Side-chain substitutions in a minibinder against a methyl transferase-like protein

The site on this methyl transferase-like protein posed a problem of mixed chemistry. Its largely helical surface placed aromatic and aliphatic side chains among several arginines, so a binder had to accommodate both water-avoiding groups and positive charge. All structures and effects on binding described here came from computation, not from experiment.

Target sequence: MALGDVGVFHRFARLYDRAMYAADPTTLTAGLDLAERPVERVLDVGGGTGRASRALDVPQSVVLDAARGMLREARGHGLETVQGDAARLPVADQSIDAVLVVDALHHMADADGVVAAAYRALRPGGALVIREFDPTTLRGRGLVAAERLVGFDSRFLAADALADRMAAGGFRASVPDRGFGYTVAGVKPAGTGEEGAPAESADGTTDGARDAEGTADDSRHADAPSNQ

Starting sequence of the 83-residue, four-helix binder: PFFTDEEIDLLLSPYDELLANNGEVLEAARALKADFEREGLYDEAVLRRKVAEQYASDNGGEPIDEDVLDFEVTFMQKMVARV

Backbone model:
């Protein structure tokens, strides 16, 4: 059996991953509009090359990803970036108006940890907006098979299952958009913040760019924060 | 069919943009095309067999669903054809 067979399918997988996860700004806007506060500071978690951030018209969006090569490309598009773990966000508690996770959650080993980290980082009334692919649809079954073909350890959730996990994490969850691609939005209830609690106001970080193209997201989940 | 031909073309719109605007994607796509030439994958019967074998290898011997196989083969053919 020729060793070249491994090469063709791995090359396909890299192209597939880069080509198929385009942002849809219409559905992200619908999720962000459910926030119960002005959305001025957005954290794009697992944002890779910044496709979601580039598709939105928000005052500030910071791309967080573990892969330096992905962030280098995002900076090439003029985006602010930070290298980090999706389950341990490098921002102060209650300092972010919205958290995006777009076409990225299925590559993360601890979806509940990501939800908990987002809840901690969000201000009361802020929103977690997740876009994913529904594996129970006909097109979703095709996507699951494509990911399995190339050996990705992807974990796809149906829309209602993801909404339930966000609700368990303390969010008021809803599904503004359904289908093969879907959006779940979770709003952090306004009564959960302490009045006068310190909030960090400046978290932007200049990074030392590397010349490497990013690989698949390989985030490790940190300890889940307690929801108090 | 699992996806219509038009649906697959719509799914490939971001790839079309990247091919036009990203030299690293274009280079990788040309390398995929070279893999197709080297391994005889323009022959659809050969491509279908290799996809099915790779799927079974990566999934504990589980056979690939025919609708999924059709999708994978068409998707790969279209990615290569755009280069």
């Amino acid at each position: 059996m020729a060793l070249g067979d491994v090469g063709v399918f791995h090359r396909f997988a890299r192209l597939y991953d880069r080509a198929m996860y385009a942002a849809d700004p219409t559905t992200l806007t619908a999720g962000l509009d459910l926030a119960e506060r002005p959305v001025e500071r957005v954290l794009d978690v697992g944002g890779g090359t910044g496709r979601a951030s580039r598709a939105l018209d928000v005052p500030q969006s910071v791309v967080l990803d573990a892969a330096r090569g992905m962030l280098r490309e995002a900076r090439g598009h003029g985006l602010e970036t930070v290298q980090g773990d999706a389950a341990r966000l490098p921002v102060a508690d209650q300092s972010i108006d919205a958290v995006l996770v777009v076409d990225a959650l299925h590559h993360m080993a601890d979806a509940d940890g990501v939800v908990a980290a987002a809840y901690r980082a969000l201000r009361p009334g802020g929103a977690l907006v997740i876009r994913e692919f529904d594996p129970t649809t006909l097109r979703g079954r095709g996507l699951v098979a494509a990911e399995r073909l190339v050996g990705f350890d992807s974990r796809f959730l149906a829309a209602d299952a993801l909404a339930d996990r966000m609700a368990a994490g303390g969010f008021r969850a809803s599904v503004p958009d359904r289908g093969f691609g879907y959006t779940v939005a979770g709003v952090k209830p306004a009564g959960t913040g302490e009045e006068g609690a310190p909030a960090e106001s400046a978290d932007g970080t200049t990074d030392g760019a590397r010349d490497a193209e990013g690989t698949a997201d390989d985030s490790r989940h940190a300890d889940a924060p307690s929801n108090q | 069919p699992f996806f219509t031909d038009e649906e697959i073309d719509l799914l490939l719109s971001p790839y079309d943009e990247l091919l036009a605007n990203n030299g690293e994607v274009l280079e990788a796509a040309r390398a995929l095309k070279a893999d197709f030439e080297r391994e005889g994958l323009y022959d659809e019967a050969v491509l279908r067999r290799k996809v099915a074998e790779q799927y079974a290898s990566d999934n504990g011997g589980e056979p690939i669903d025919e609708d999924v196989l059709d999708f994978e083969v068409t998707f790969m053919q279209k990615m290569v054809a755009r280069v």

Every substitution was made in the binder, each time on the best design so far.

1. The Glu72Leu variant was predicted to outperform the starting design in binding by a wide margin. In helix 4, the glutamate had hydrogen-bonded to the backbone of target Ala146 and lain against Leu149, whereas the leucine packed on target Phe12 and Ala145. Burying a carboxylate in such nonpolar surroundings probably cost more than its hydrogen bond repaid. Leu72 was carried forward.

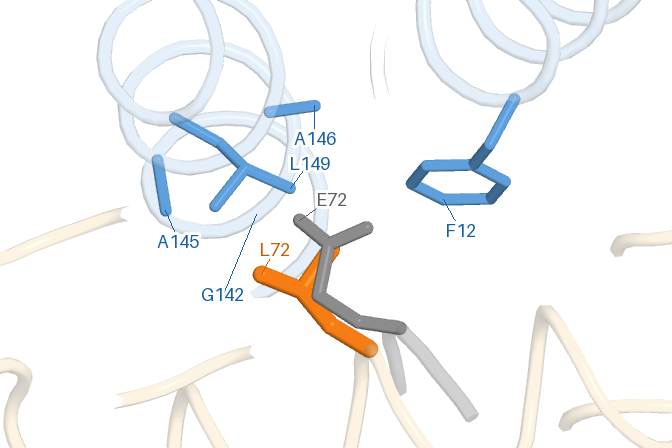
Glu72Leu beside target Phe12, Ala145, Ala146 and Leu149, with the old side chain gray, the new one orange and target residues blue. These views use one predicted model apiece and draw its polar contacts as dashes; the text follows the consensus of the predictions, so the two can differ.

2. The Gln54Asn variant was expected to bind far less tightly than the best design so far. From helix 3, the glutamine had rested on target Phe9 and Leu149. Asparagine, shorter by a methylene, kept the Phe9 contact but exchanged packing on Leu149 for a hydrogen bond to its backbone, apparently a poor trade. Gln54 was retained.

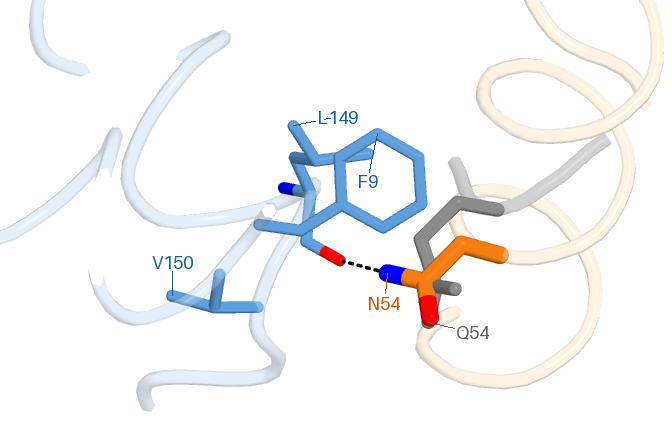
Gln54Asn beside target Phe9, Leu149 and Val150.

3. The sequence containing Glu24Asp bound with essentially unchanged predicted tightness. Both acids only grazed target Arg18 from helix 2, which suggested that side-chain length mattered little at this peripheral position. The substitution was not adopted.

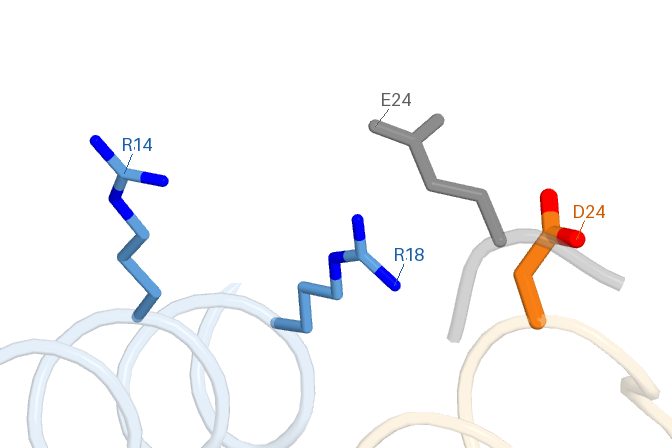
Glu24Asp beside target Arg14 and Arg18.

4. With Tyr15His and Val25Lys, predicted binding fell short of the best design so far. In helix 1, histidine, like tyrosine, scarcely reached target Ala19. In helix 2, the valine had brushed target Leu15 and Arg18, and the lysine brought a positive charge close to that arginine. Repulsion was a plausible cause, although the substitutions were not tested separately. Neither was kept.

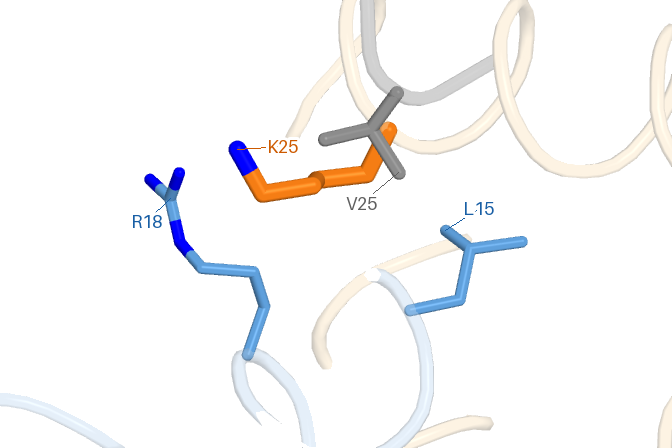
Val25Lys beside target Leu15 and Arg18.

5. The variant with Leu32Arg and Phe71Tyr was expected to bind much less tightly. Leu32 in helix 2 had packed on target Phe12 and Leu15, but the binder now sat differently, with the arginine only skimming target Leu149. In helix 4, the ring at position 71 stayed on target Gly142 and moved from Tyr16 to Ala146. Placing a charge in a hydrophobic contact may have displaced the binder, though the new hydroxyl could also have contributed. Both were discarded.

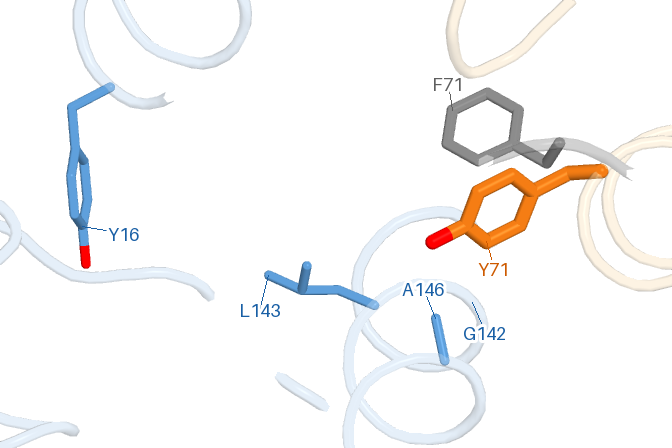
Phe71Tyr beside target Tyr16, Gly142, Leu143 and Ala146.

6. The sequence containing Tyr15Trp and Gln54Tyr bound more loosely in the model. Tryptophan turned a marginal contact with target Ala19 into packing on both Leu15 and Ala19. Tyr54 kept the glutamine's partners, target Phe9 and Leu149, added Val6 and Val150, and hydrogen-bonded to His10. These richer contacts did not explain the decline, and the pair was set aside.

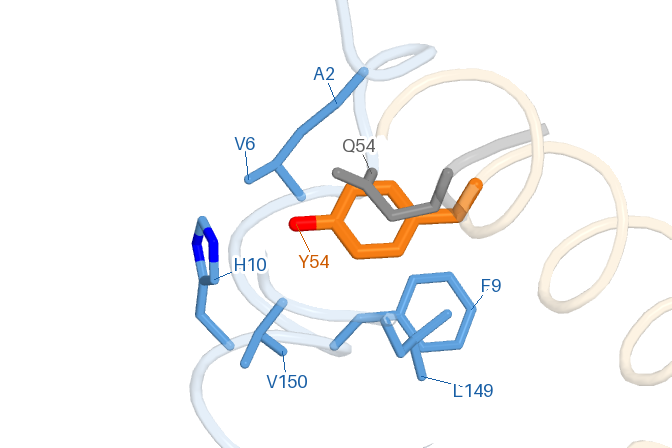
Gln54Tyr beside target Val6, Phe9, His10, Leu149 and Val150.

7. The Tyr15Ile and Asp67Trp variant underperformed the best design so far in computed binding. Isoleucine settled against target Ala19, which the tyrosine had hardly met, while position 67 in helix 4 made no lasting target contact with either side chain. The contacts offered no clear cause, and neither substitution was kept.

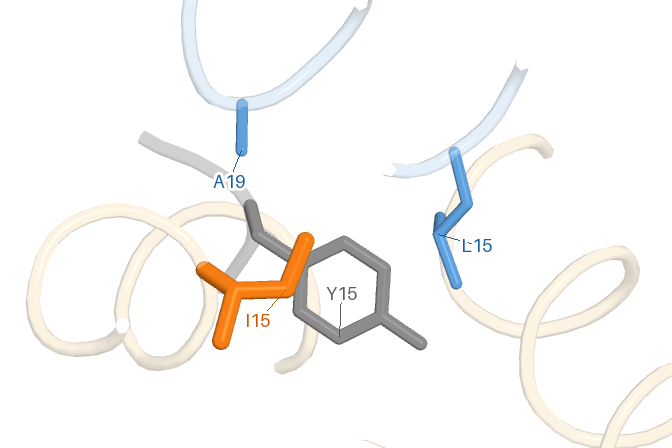
Tyr15Ile beside target Leu15 and Ala19.

8. The variant with Ala31Pro and Asp35Glu was predicted to bind far less tightly, and could not be placed reliably on the target. In helix 2, Ala31 had packed on target Arg11, while Asp35 had formed a salt bridge with it and touched Val8. Proline lacks the amide hydrogen that a helix needs, and the longer acid may have fitted poorly, so either could have been responsible. Both were rejected.

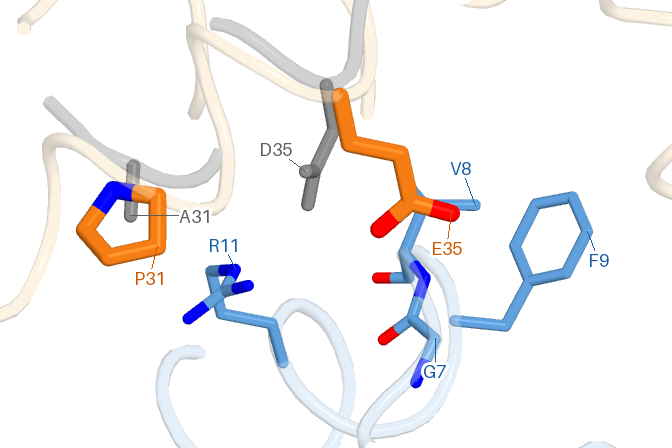
Ala31Pro and Asp35Glu laid onto the earlier design's pose, beside target Val8, Phe9 and Arg11.

9. The sequence containing Ala28Glu and Phe75Leu bound more tightly in the model. Glu28 in helix 2 preserved the alanine's contact with target Leu15 and added a salt bridge to Arg11. Leu75 in helix 4 packed on target Phe12 and Tyr16, as the phenylalanine had. Elsewhere, binder Pro14, Leu32 and Leu47 gained contacts with target Arg139, Arg11 and Phe9, respectively. The charge pair was an attractive explanation, but it was not isolated. Both substitutions were carried forward.

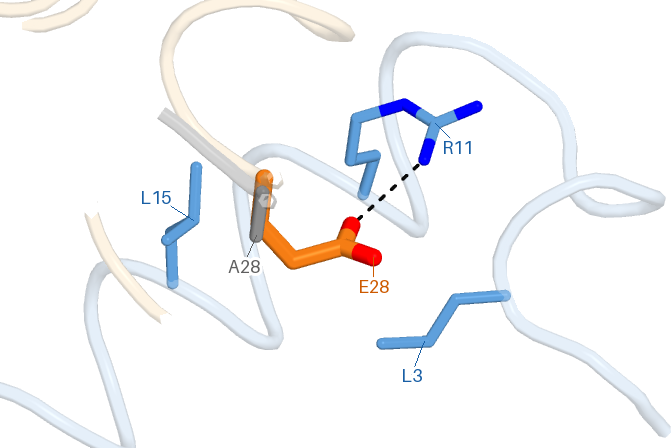
Ala28Glu beside target Leu3, Arg11 and Leu15.

10. With Pro14Val and Asp58Glu, predicted binding paralleled that of the best design so far. In helix 1, the proline had touched target Met20, Ala23 and Arg139, of which valine kept only Met20. In helix 3, the longer Glu58 added target Leu149 to the aspartate's contacts with Val150 and Gly151. A loss and a gain may have cancelled, and the pair was not adopted.

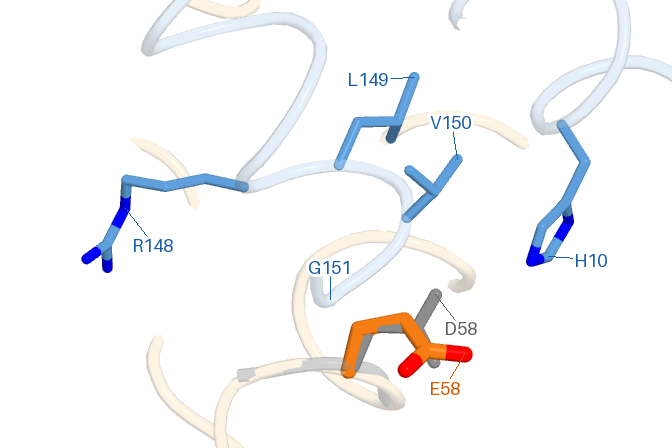
Asp58Glu beside target Leu149, Val150 and Gly151.

11. The variant with Leu18Ala and Leu72Glu was expected to bind far less tightly. In helix 1, Ala18 kept the leucine's contact with target Ala19 but no longer reached Ala22. The restored Glu72 regained its hydrogen bond to the backbone of target Ala146 and forfeited packing on Phe12, Ala145 and Leu149. This agreed with the first design, although the truncation at position 18 may have added to the loss. Both leucines stayed.

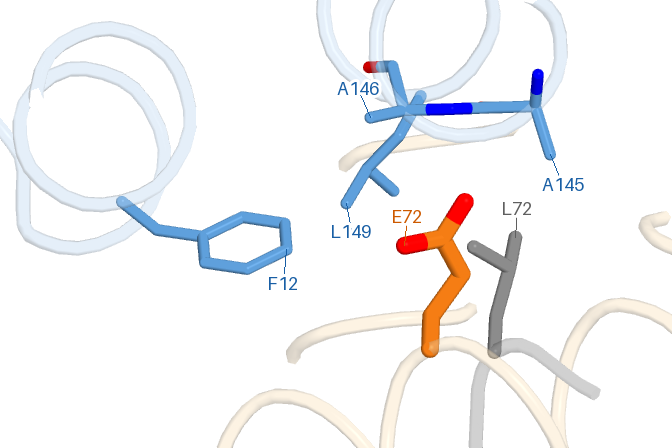
Leu72Glu beside target Phe12, Ala145, Ala146 and Leu149.

12. The sequence containing Phe3Leu and Glu28Arg was predicted to bind much more loosely, and no dependable binding arrangement emerged. Phe3, in the N-terminal loop, had lain against target Leu138 and Arg141, and Glu28 had paired with target Arg11. Reversing that charge would be expected to turn attraction into repulsion, though losing the aromatic ring may also have mattered. Neither substitution was kept.

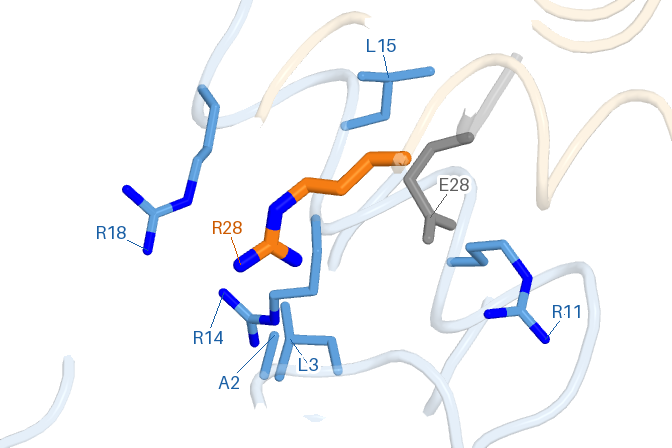
Glu28Arg beside target Arg11, Arg14, Leu15 and Arg18.

13. The Glu7Ile and Leu18Gly variant's predicted binding trailed that of the best design so far. In helix 1, Ile7 only brushed target Leu138, on which the glutamate had packed, and Gly18 lost the leucine's hold on target Ala19 and Ala22. Binder Phe2, Pro14 and Leu47 also lost contacts. Glycine removes nonpolar surface and tends to loosen helices, either of which could have contributed. The pair was dropped.

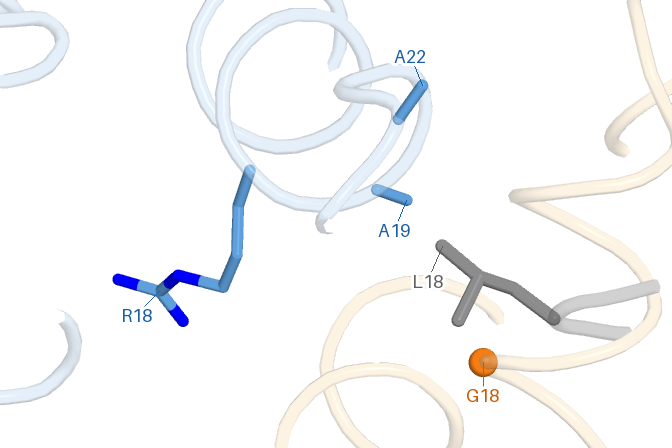
Leu18Gly beside target Arg18, Ala19 and Ala22.

14. The variant with Glu28Met and Ala31Gln was expected to bind less tightly. Methionine packed on target Arg14 and Leu15 but could not maintain the salt bridge to Arg11. Gln31 kept the alanine's contact with that arginine and added a hydrogen bond. A neutral partner seemed an incomplete replacement for the charge pair, and both substitutions were discarded.

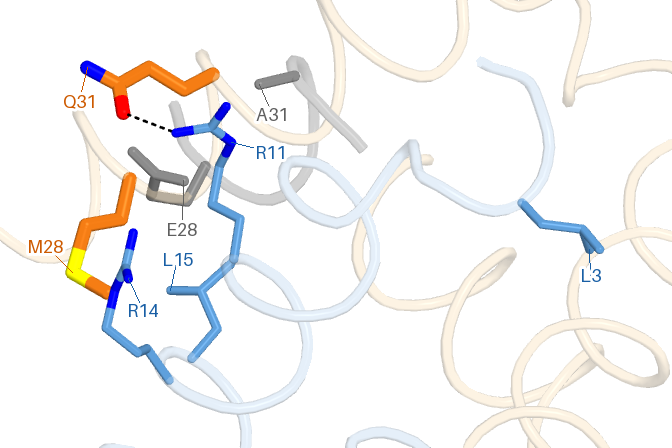
Glu28Met and Ala31Gln beside target Arg11, Arg14 and Leu15.

15. The sequence containing Asn59Trp and Val68Lys bound with about the same computed tightness. In the loop after helix 3, tryptophan kept the asparagine's hydrogen bond to the backbone of target Arg148 and spread over Arg148, Gly151, Phe152 and Asp153. In helix 4, Lys68 gave up the valine's faint contact with target Ala145. Binder Tyr55 also stopped packing on Arg148, perhaps offsetting the added surface. Neither substitution was adopted.

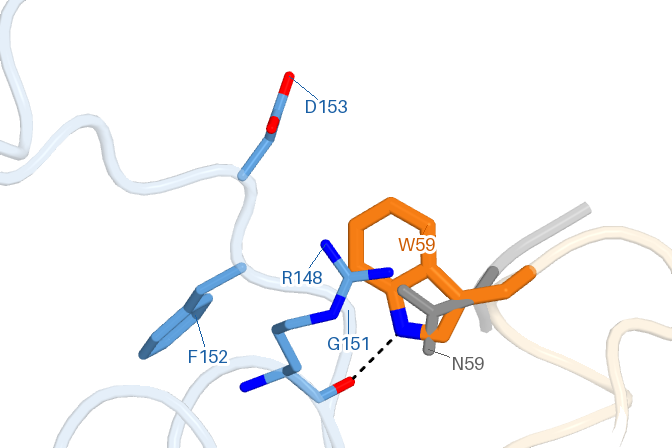
Asn59Trp beside target Arg148, Gly151, Phe152 and Asp153.

16. With Asp35Glu and Gln54Glu, predicted binding fell far below the best design so far, and the binder's position became uncertain. Gln54 had packed on target Phe9 and Leu149, an unfavorable setting for a charge. However, lengthening Asp35, the partner of target Val8 and Arg11, had also accompanied the loss of a reliable placement in design 8, so the cause remained ambiguous. Both were rejected.

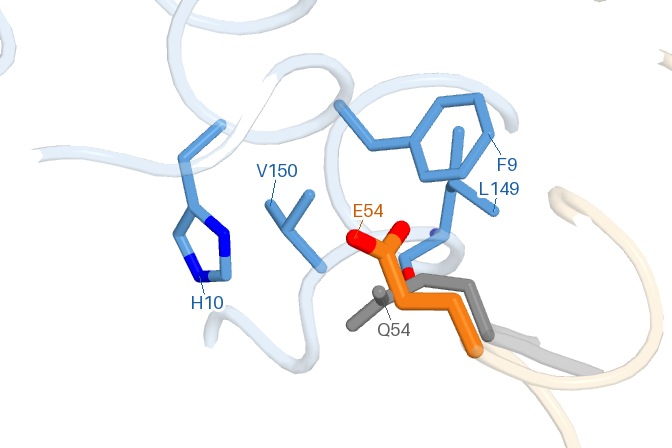
Gln54Glu laid onto the earlier design's pose, beside target Phe9, His10, Leu149 and Val150.

17. The variant with Ala31Lys and Asp58Glu was expected to bind more tightly than the best design so far. Lys31 packed on target Arg11, as the alanine had, despite bringing like charges together; the nearby binder acids Glu28 and Asp35 may have tempered the repulsion. Glu58 again extended to target Leu149, and binder Gln54 hydrogen-bonded to that residue's backbone. Since these changes around Leu149 had also appeared in design 10 without a net gain, credit could not be assigned. Both substitutions were carried forward.

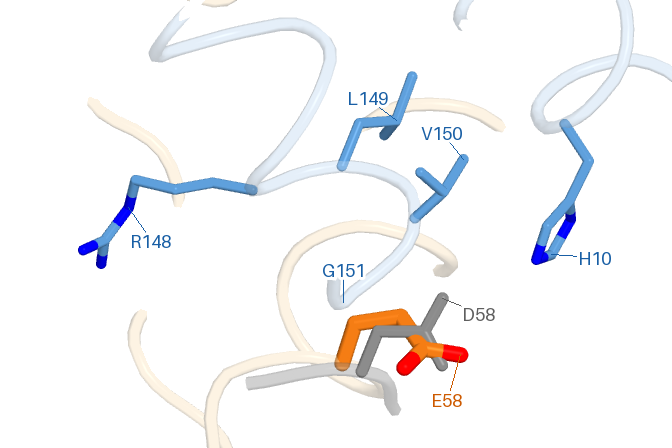
Asp58Glu beside target Arg148, Leu149, Val150 and Gly151.

18. The sequence containing Pro14Val and Tyr55His bound more loosely in the model. Valine lost the proline's packing on target Ala23 and Arg139 and merely grazed Ala19, while binder Leu10 and Leu11 lost backbone hydrogen bonds to Arg139. In helix 3, Tyr55 had hydrogen-bonded to target Arg148 and packed on it and Leu149, but the smaller histidine hardly reached either. Both losses probably counted, and neither substitution was kept.

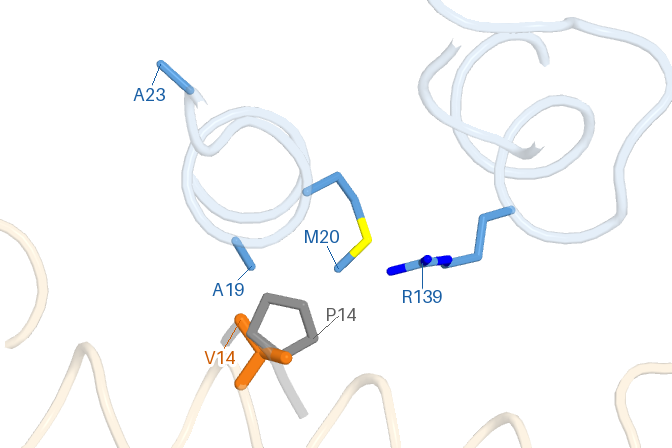
Pro14Val beside target Ala19, Met20, Ala23 and Arg139.

The best design overall was design 17, which carried Ala28Glu, Ala31Lys, Asp58Glu, Glu72Leu and Phe75Leu. It was predicted to bind far better than the starting design, with a confidently modelled interface.

Final binder sequence: PFFTDEEIDLLLSPYDELLANNGEVLEEARKLKADFEREGLYDEAVLRRKVAEQYASENGGEPIDEDVLDFLVTLMQKMVARV

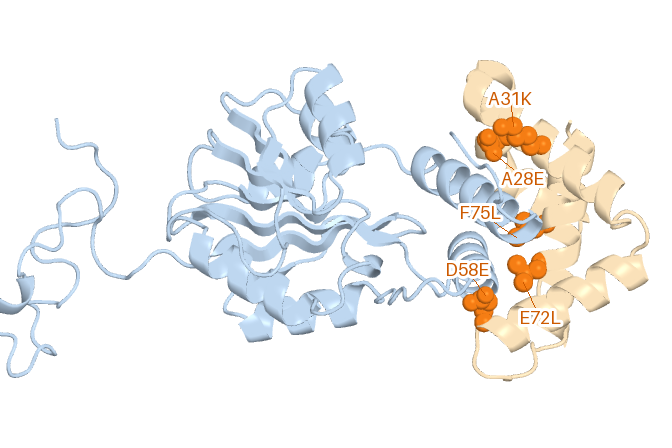
The whole final complex, with the target pale blue, the binder pale orange and the side chains that differ from the start as orange spheres.

The predictions favored a nonpolar center, with binder Leu32, Leu72, Leu75, Met76 and Met79 gathered around target Phe12, and Leu11, Leu18 and Phe71 covering neighboring surfaces. The clearest evidence was for leucine rather than glutamate at position 72. Against target Phe9 and Leu149, they favored glutamine at position 54 over the shorter asparagine, alongside Tyr55, which also engaged target Arg148. Around this center, they favored acids at binder positions 28 and 35 facing target Arg11, with aspartate preferred at 35. Lys31 and Glu58 were favored as a pair, and position 24 accepted either acid.

The predictions argued against a charge at position 72 and a shortened side chain at 54. Less certainly, because the substitutions came in pairs, they disfavored positive charge at 25, 28 or 32, glutamate at 54, proline at 31, truncation of Leu18 and replacement of Tyr15 or Tyr55. Bulkier aromatic side chains that merely added contacts brought no predicted advantage in the combinations tried.